# Mutating a helical minibinder against an OmpH family protein

The surface this binder covered was a long, helical face of an OmpH family outer membrane protein from Rhodobacterales. It was rich in arginines and acidic residues, with hydrophobic side chains among them. The binder lay along it as two helices, 70 residues in all.

Target: MRAFVRGVFIAATLSMTLPVAASAQDAATLRSPVLVVEPERLYRDSAFGQRISQDIAEQSAELARENRRIEAELEAEEKDLTEQRRTLEPAAFRELADAFDEKVRELRREQENKARAIIRQRETGLQEFLTAAAPVLEQMMQEAGAVVVLERQTVFLSLSAIDITEAALERINQEIGDGSAAPEE

Starting binder: SNDELMELFIDAWEEFSNKFYPKVRYPYYDLAADDDDGNEEDRKLAEAEWKLFRKLHQLYLDFMEWFLRQ

Every structure and outcome here came from computation, with nothing measured at the bench. All mutations were in the binder, and each mutant was compared with the parent, meaning the best design up to that point.

## Pro22Ala and Tyr26Arg

This pair seemed to leave predicted affinity intact and was not kept. Tyr26 had only grazed the target's Ala97, whereas arginine formed a salt bridge with its Asp98 but sat near its Arg94, so attraction and repulsion may have cancelled. Neither residue at position 22 made steady contact.

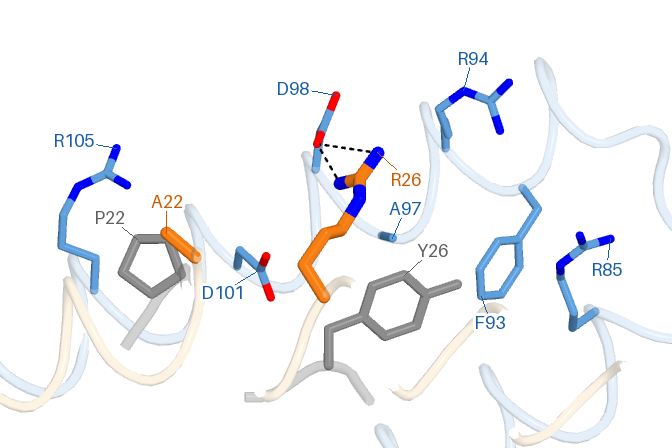
Tyr26Arg and Pro22Ala near the target's Arg94, Ala97 and Asp98, with old side chains gray, new ones orange and target residues blue. Only one of the repeated predictions is pictured each time, with dashes for its possible hydrogen bonds; a bond that most other predictions lack is treated as absent in the text.

## Asp3Asn, Phe53Gln and Glu65Asp

My reading of the prediction was that these weakened binding. Asn3 lost aspartate's salt bridge to the target's Arg122, and the shorter Asp65 lost glutamate's bridge to its Arg68. Gln53 gave up only a marginal contact, so the missing ion pairs were the likelier cause.

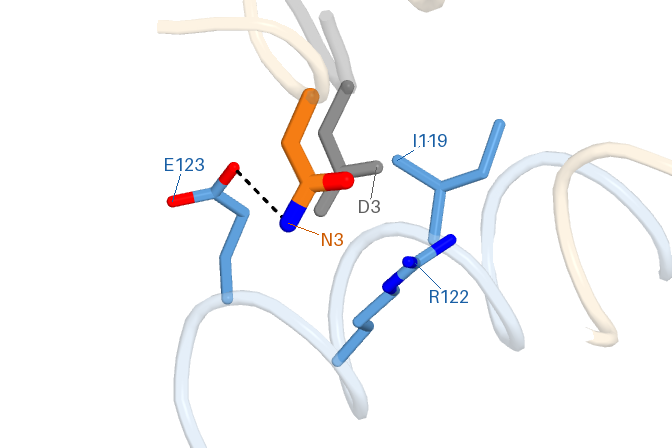
Asp3Asn beside the target's Ile119, Arg122 and Glu123.

## Asp3Tyr, Tyr21Glu and Tyr26Arg

With these introduced, the modelled complex was tighter, and this mutant became the parent. Tyr3 lay against the target's Ile119, Arg122 and Glu123, giving up a salt bridge but removing a negative charge beside Glu123. Glu21 traded packing against the target's Asp101 and Val104 for a bridge to Arg108, while Arg26 paired with Asp98 and Asp101. Better charge matching plausibly helped, though no single mutation could take the credit.

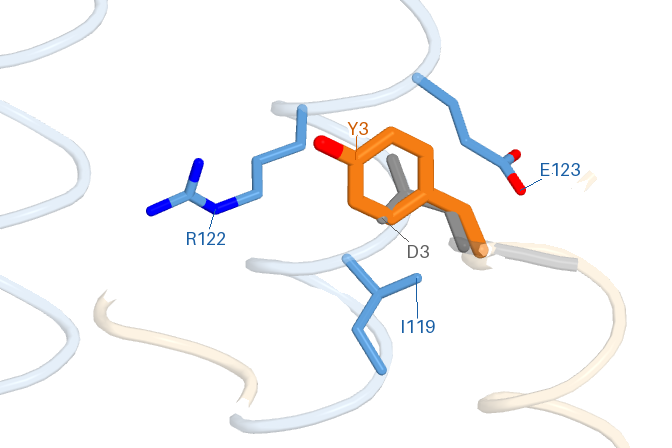
Asp3Tyr with the target's Ile119, Arg122 and Glu123.

## Glu7Met, Glu14Leu and Arg25Ser

This was probably a worse binder, by the prediction. The three original residues had formed salt bridges with the target's Arg120, Arg116 and Asp101, respectively. All were lost, and Met7's packing against Arg116 and Ile119 apparently could not compensate.

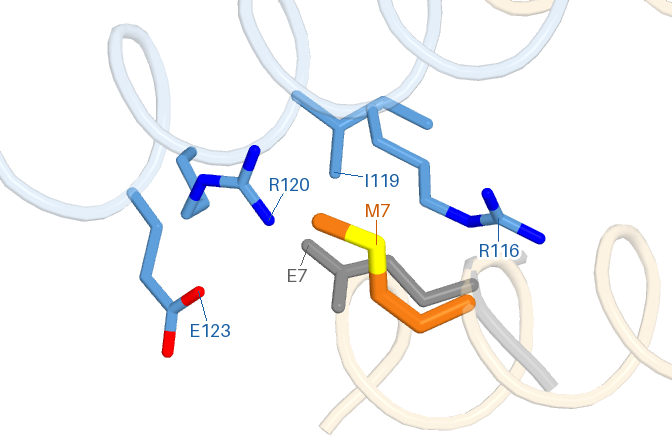
Glu7Met among the target's Arg116, Ile119, Arg120 and Glu123.

## Ile10Arg

Ile10Arg seemed to diminish predicted affinity sharply, leaving no reliable placement for the binder. Isoleucine had rested against the target's Glu112 and Arg116. A long, positive side chain probably fitted poorly so close to that arginine.

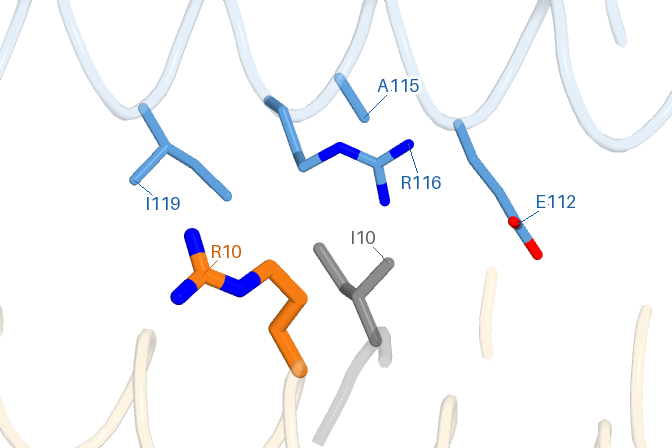
Ile10Arg near the target's Glu112, Ala115, Arg116 and Ile119.

## Ala33Glu and Leu68Ala

Going by the model, these greatly weakened binding, and the binder's position became uncertain. Ala33 had sat against the target's Arg85, and Leu68 against its Ile118 and Ile119. Crowding the first site or emptying the second could have been responsible.

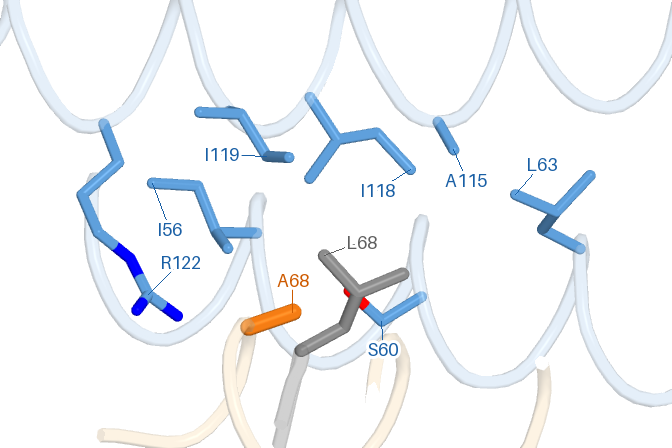
Leu68Ala facing the target's Ala115, Ile118 and Ile119.

## Asp11Gln and Arg54Tyr

When these went in, the computed complex was weaker. Asp11 had paired with the target's Arg116 and Arg54 with its Glu75, whereas the neutral replacements only brushed the surface. The binder's Glu7 switched from Arg120 to Arg116, apparently without making up the loss.

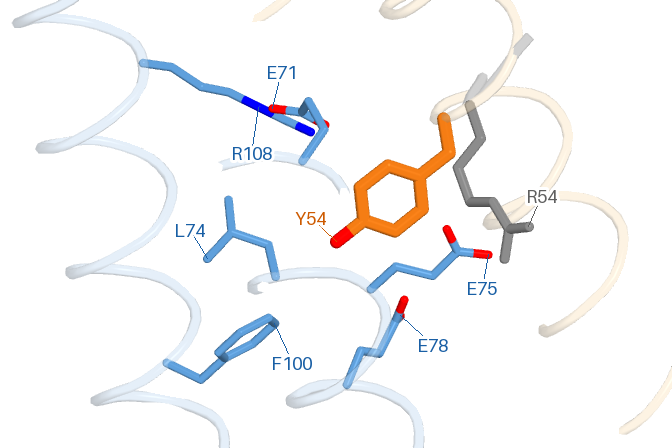
Arg54Tyr near the target's Glu71, Leu74, Glu75 and Glu78.

## His57Lys

His57Lys was predicted to be a better binder and was carried forward. Histidine had hydrogen-bonded to the target's Arg108. Lysine instead formed a salt bridge with the target's Glu71, and Arg108 picked up contacts with the binder's Ser17 and Asn18. Those gains presumably outweighed having two positive charges close together.

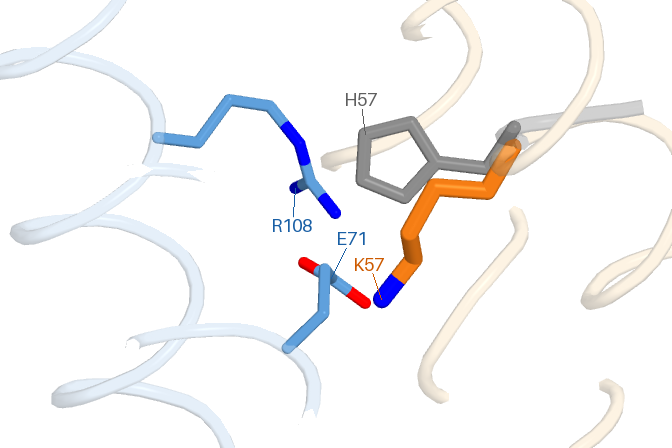
His57Lys with the target's Glu71 and Arg108.

## Asn18Gln, Asp30Trp and Ala33Glu

These appeared to cut predicted affinity severely. Gln18 lost asparagine's hydrogen bond to the target's Arg108, Trp30 lost aspartate's salt bridge to Arg85, and Glu33 no longer nestled against Arg85. Ala33Glu had now featured in two large losses, though never alone.

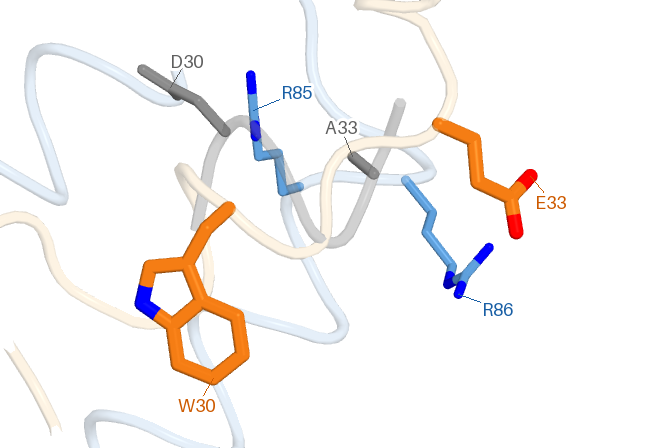
Ala33Glu and Asp30Trp by the target's Arg85 and Arg86.

## Asn18Asp, Arg43Lys and Leu45Ala

I took the prediction to mean unchanged binding, and the parent stayed. Asp18 still lay against the target's Arg105 and turned the hydrogen bond with Arg108 into a salt bridge, so the same partners remained engaged. Positions 43 and 45 made no lasting target contact before or after.

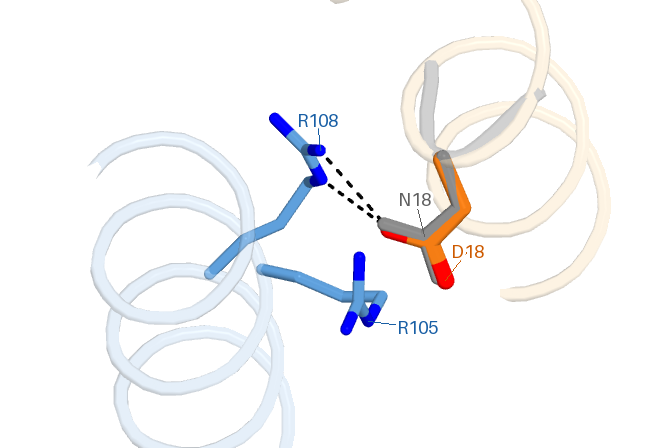
Asn18Asp beside the target's Arg105 and Arg108.

## Leu61Pro and Gln70Phe

With this pair, the modelled complex was far weaker and had no dependable arrangement. Leu61 had leaned on the target's Asn67 and Glu71, while the terminal Gln70 hardly reached its Arg122. Proline lacks the backbone NH that a helix needs, making it my main suspect.

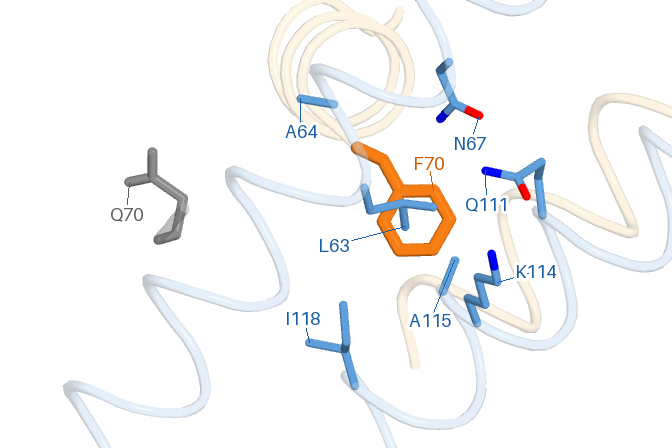
Gln70Phe overlaid on the parent's pose, near the target's Leu63, Asn67, Ala115 and Ile118.

## Tyr3Asn, Glu14Gln and Arg69Ser

This was probably a neutral change in predicted binding, and it was not kept. Asn3 still touched the target's Ile119 and Glu123. Gln14 lost salt bridges to the target's Arg109 and Arg116, but hydrogen-bonded to Arg116 and removed a like charge beside Glu112, perhaps an even trade. Position 69 remained peripheral.

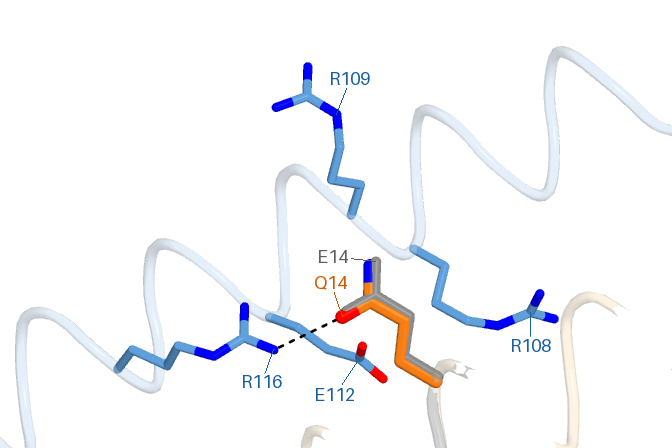
Glu14Gln among the target's Arg108, Arg109, Glu112 and Arg116.

## Pro22Ala

On its own, Pro22Ala seemed to lower predicted affinity. In this parent, proline touched the target's Asp101, which alanine did not, and the binder's distant Glu7 also lost contacts, suggesting a shift in pose. Proline had made no steady contact in the starting design, which may explain why the same swap was tolerated alongside Tyr26Arg.

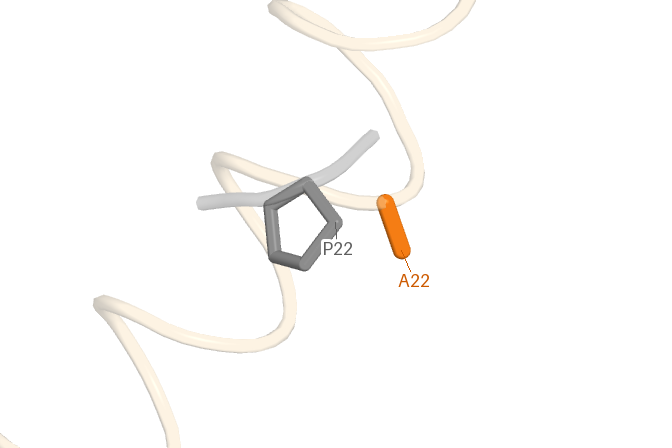
Pro22Ala, with the parent overlaid on the mutant's pose and no target residue near enough to draw.

## Glu7Tyr and Tyr29Ile

As I read the model, these strengthened binding, and the mutant became the parent. Tyr7 lay across the target's Arg116 and Ile119 and hydrogen-bonded to Glu123 and the Arg120 backbone. That cost a salt bridge to Arg120 but relieved the likely repulsion from Glu123. Ile29 kept tyrosine's contacts with the target's Leu81, Thr82 and Phe93 and added Glu78. Either mutation could have driven the gain.

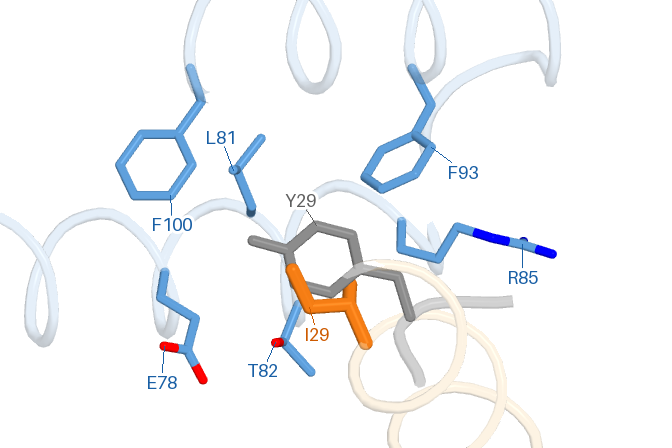
Tyr29Ile against the target's Glu78, Leu81, Thr82 and Phe93.

## Arg54Ser and Leu68Lys

Once these were introduced, the predicted complex was much weaker, with no trustworthy binding position. Serine could not replace Arg54's salt bridge to the target's Glu75. Lysine brought a charge to where leucine had covered the target's Ala115, Ile118 and Ile119, probably a poor match.

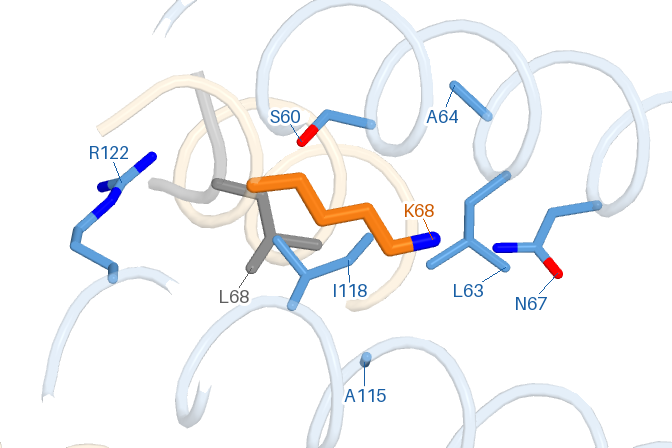
Leu68Lys overlaid on the parent's pose, near the target's Ser60, Ala115, Ile118 and Arg122.

## Tyr60Ile, Leu68Pro and Arg69Gln

The model marked this as a far worse binder. Ile60 lost tyrosine's hydrogen bond to the target's Glu112, and Pro68 lost leucine's hydrophobic contacts and its backbone hydrogen bonds to the target's Ser60 and Arg122. Gln69 gave up only faint contacts. Proline may also have distorted the end of the helix.

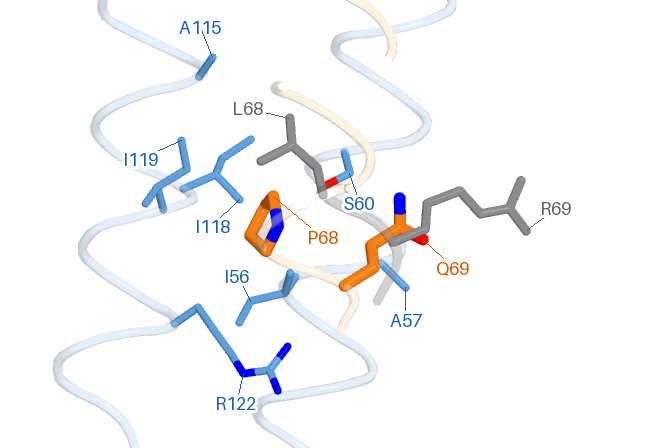
Leu68Pro and Arg69Gln near the target's Ser60, Ile118, Ile119 and Arg122.

## Glu21Gln

Glu21Gln appeared to reduce predicted affinity drastically. The salt bridge to the target's Arg108 became a hydrogen bond, and the binder's Glu14 lost contacts with Arg108 and Arg109. Since glutamine is nearly the same shape as glutamate, the charge itself probably mattered, perhaps partly by offsetting the binder's Lys57 near Arg108.

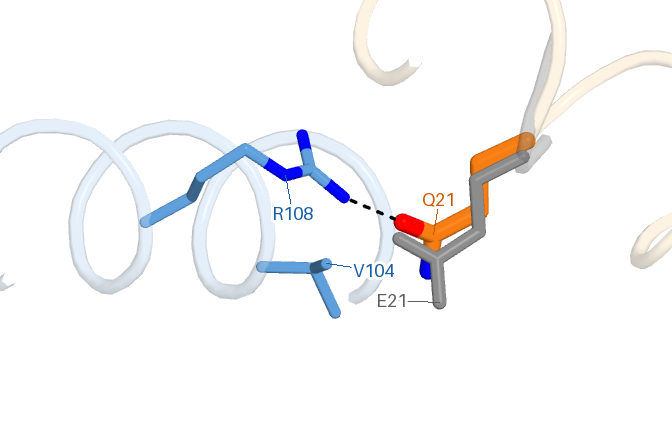
Glu21Gln with the target's Val104 and Arg108.

## Tyr7His

My guess from the prediction was that binding stayed about the same, and tyrosine was retained. Histidine preserved the packing against the target's Arg116 and Ile119 and the hydrogen bond to Glu123. It lost the bond to the Arg120 backbone, which therefore looked dispensable.

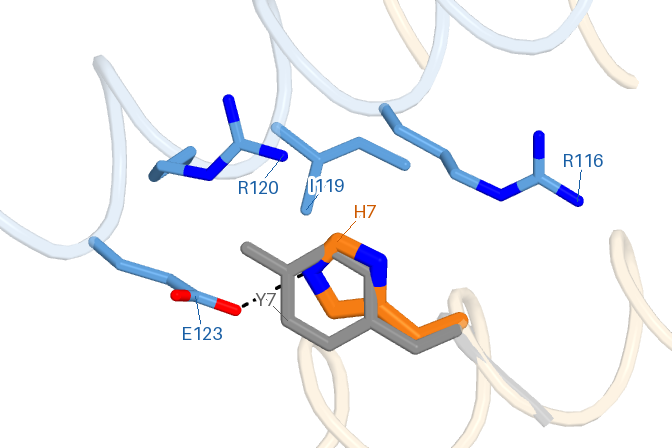
Tyr7His among the target's Arg116, Ile119, Arg120 and Glu123.

## The final design and what this target wants

The best design carried Asp3Tyr, Glu7Tyr, Tyr21Glu, Tyr26Arg, Tyr29Ile and His57Lys. It was predicted to bind far better than the starting binder, with a confidently modelled interface.

Final binder: SNYELMYLFIDAWEEFSNKFEPKVRRPYIDLAADDDDGNEEDRKLAEAEWKLFRKLKQLYLDFMEWFLRQ

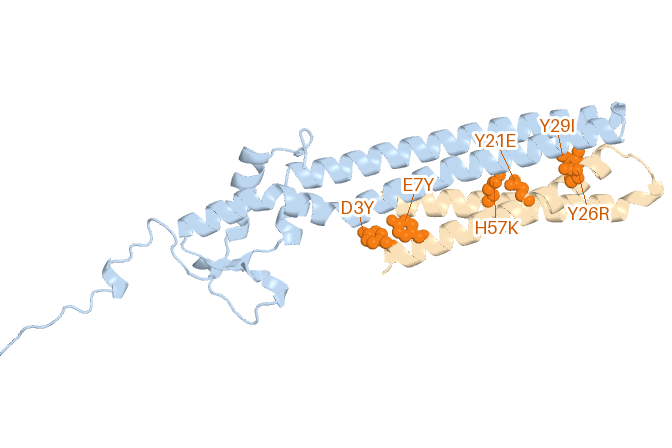
The final complex, with the target pale blue, the binder pale orange and side chains that differ from the start as orange spheres.

The predictions favored matched charges along the middle of the interface, most clearly the binder's Glu21 against the target's Arg108 and its Lys57 against Glu71. Grouped mutations gave less direct support for acids at binder positions 11, 30 and 65, facing the target's Arg116, Arg85 and Arg68. The same held for arginines at 25 and 26, facing the Asp98 and Asp101 patch, and at 54, facing Glu75.

Around the target's Ile118 and Ile119, the predictions favored uncharged side chains: Ile10, a polar ring at position 7, and Leu68, whose replacements all fared badly, though always alongside other mutations. At the opposite end, the binder's Ile29 covered the target's Leu81 and Phe93, and a small Ala33 sat against Arg85. Binder positions 3, 14 and 18 tolerated some polar alternatives.

The changes to avoid, by these predictions, were neutralizing Glu21, putting arginine at position 10 and removing Pro22 once it touched the target. New prolines in the second helix, glutamate at position 33 and dropping several salt bridges at once also looked risky.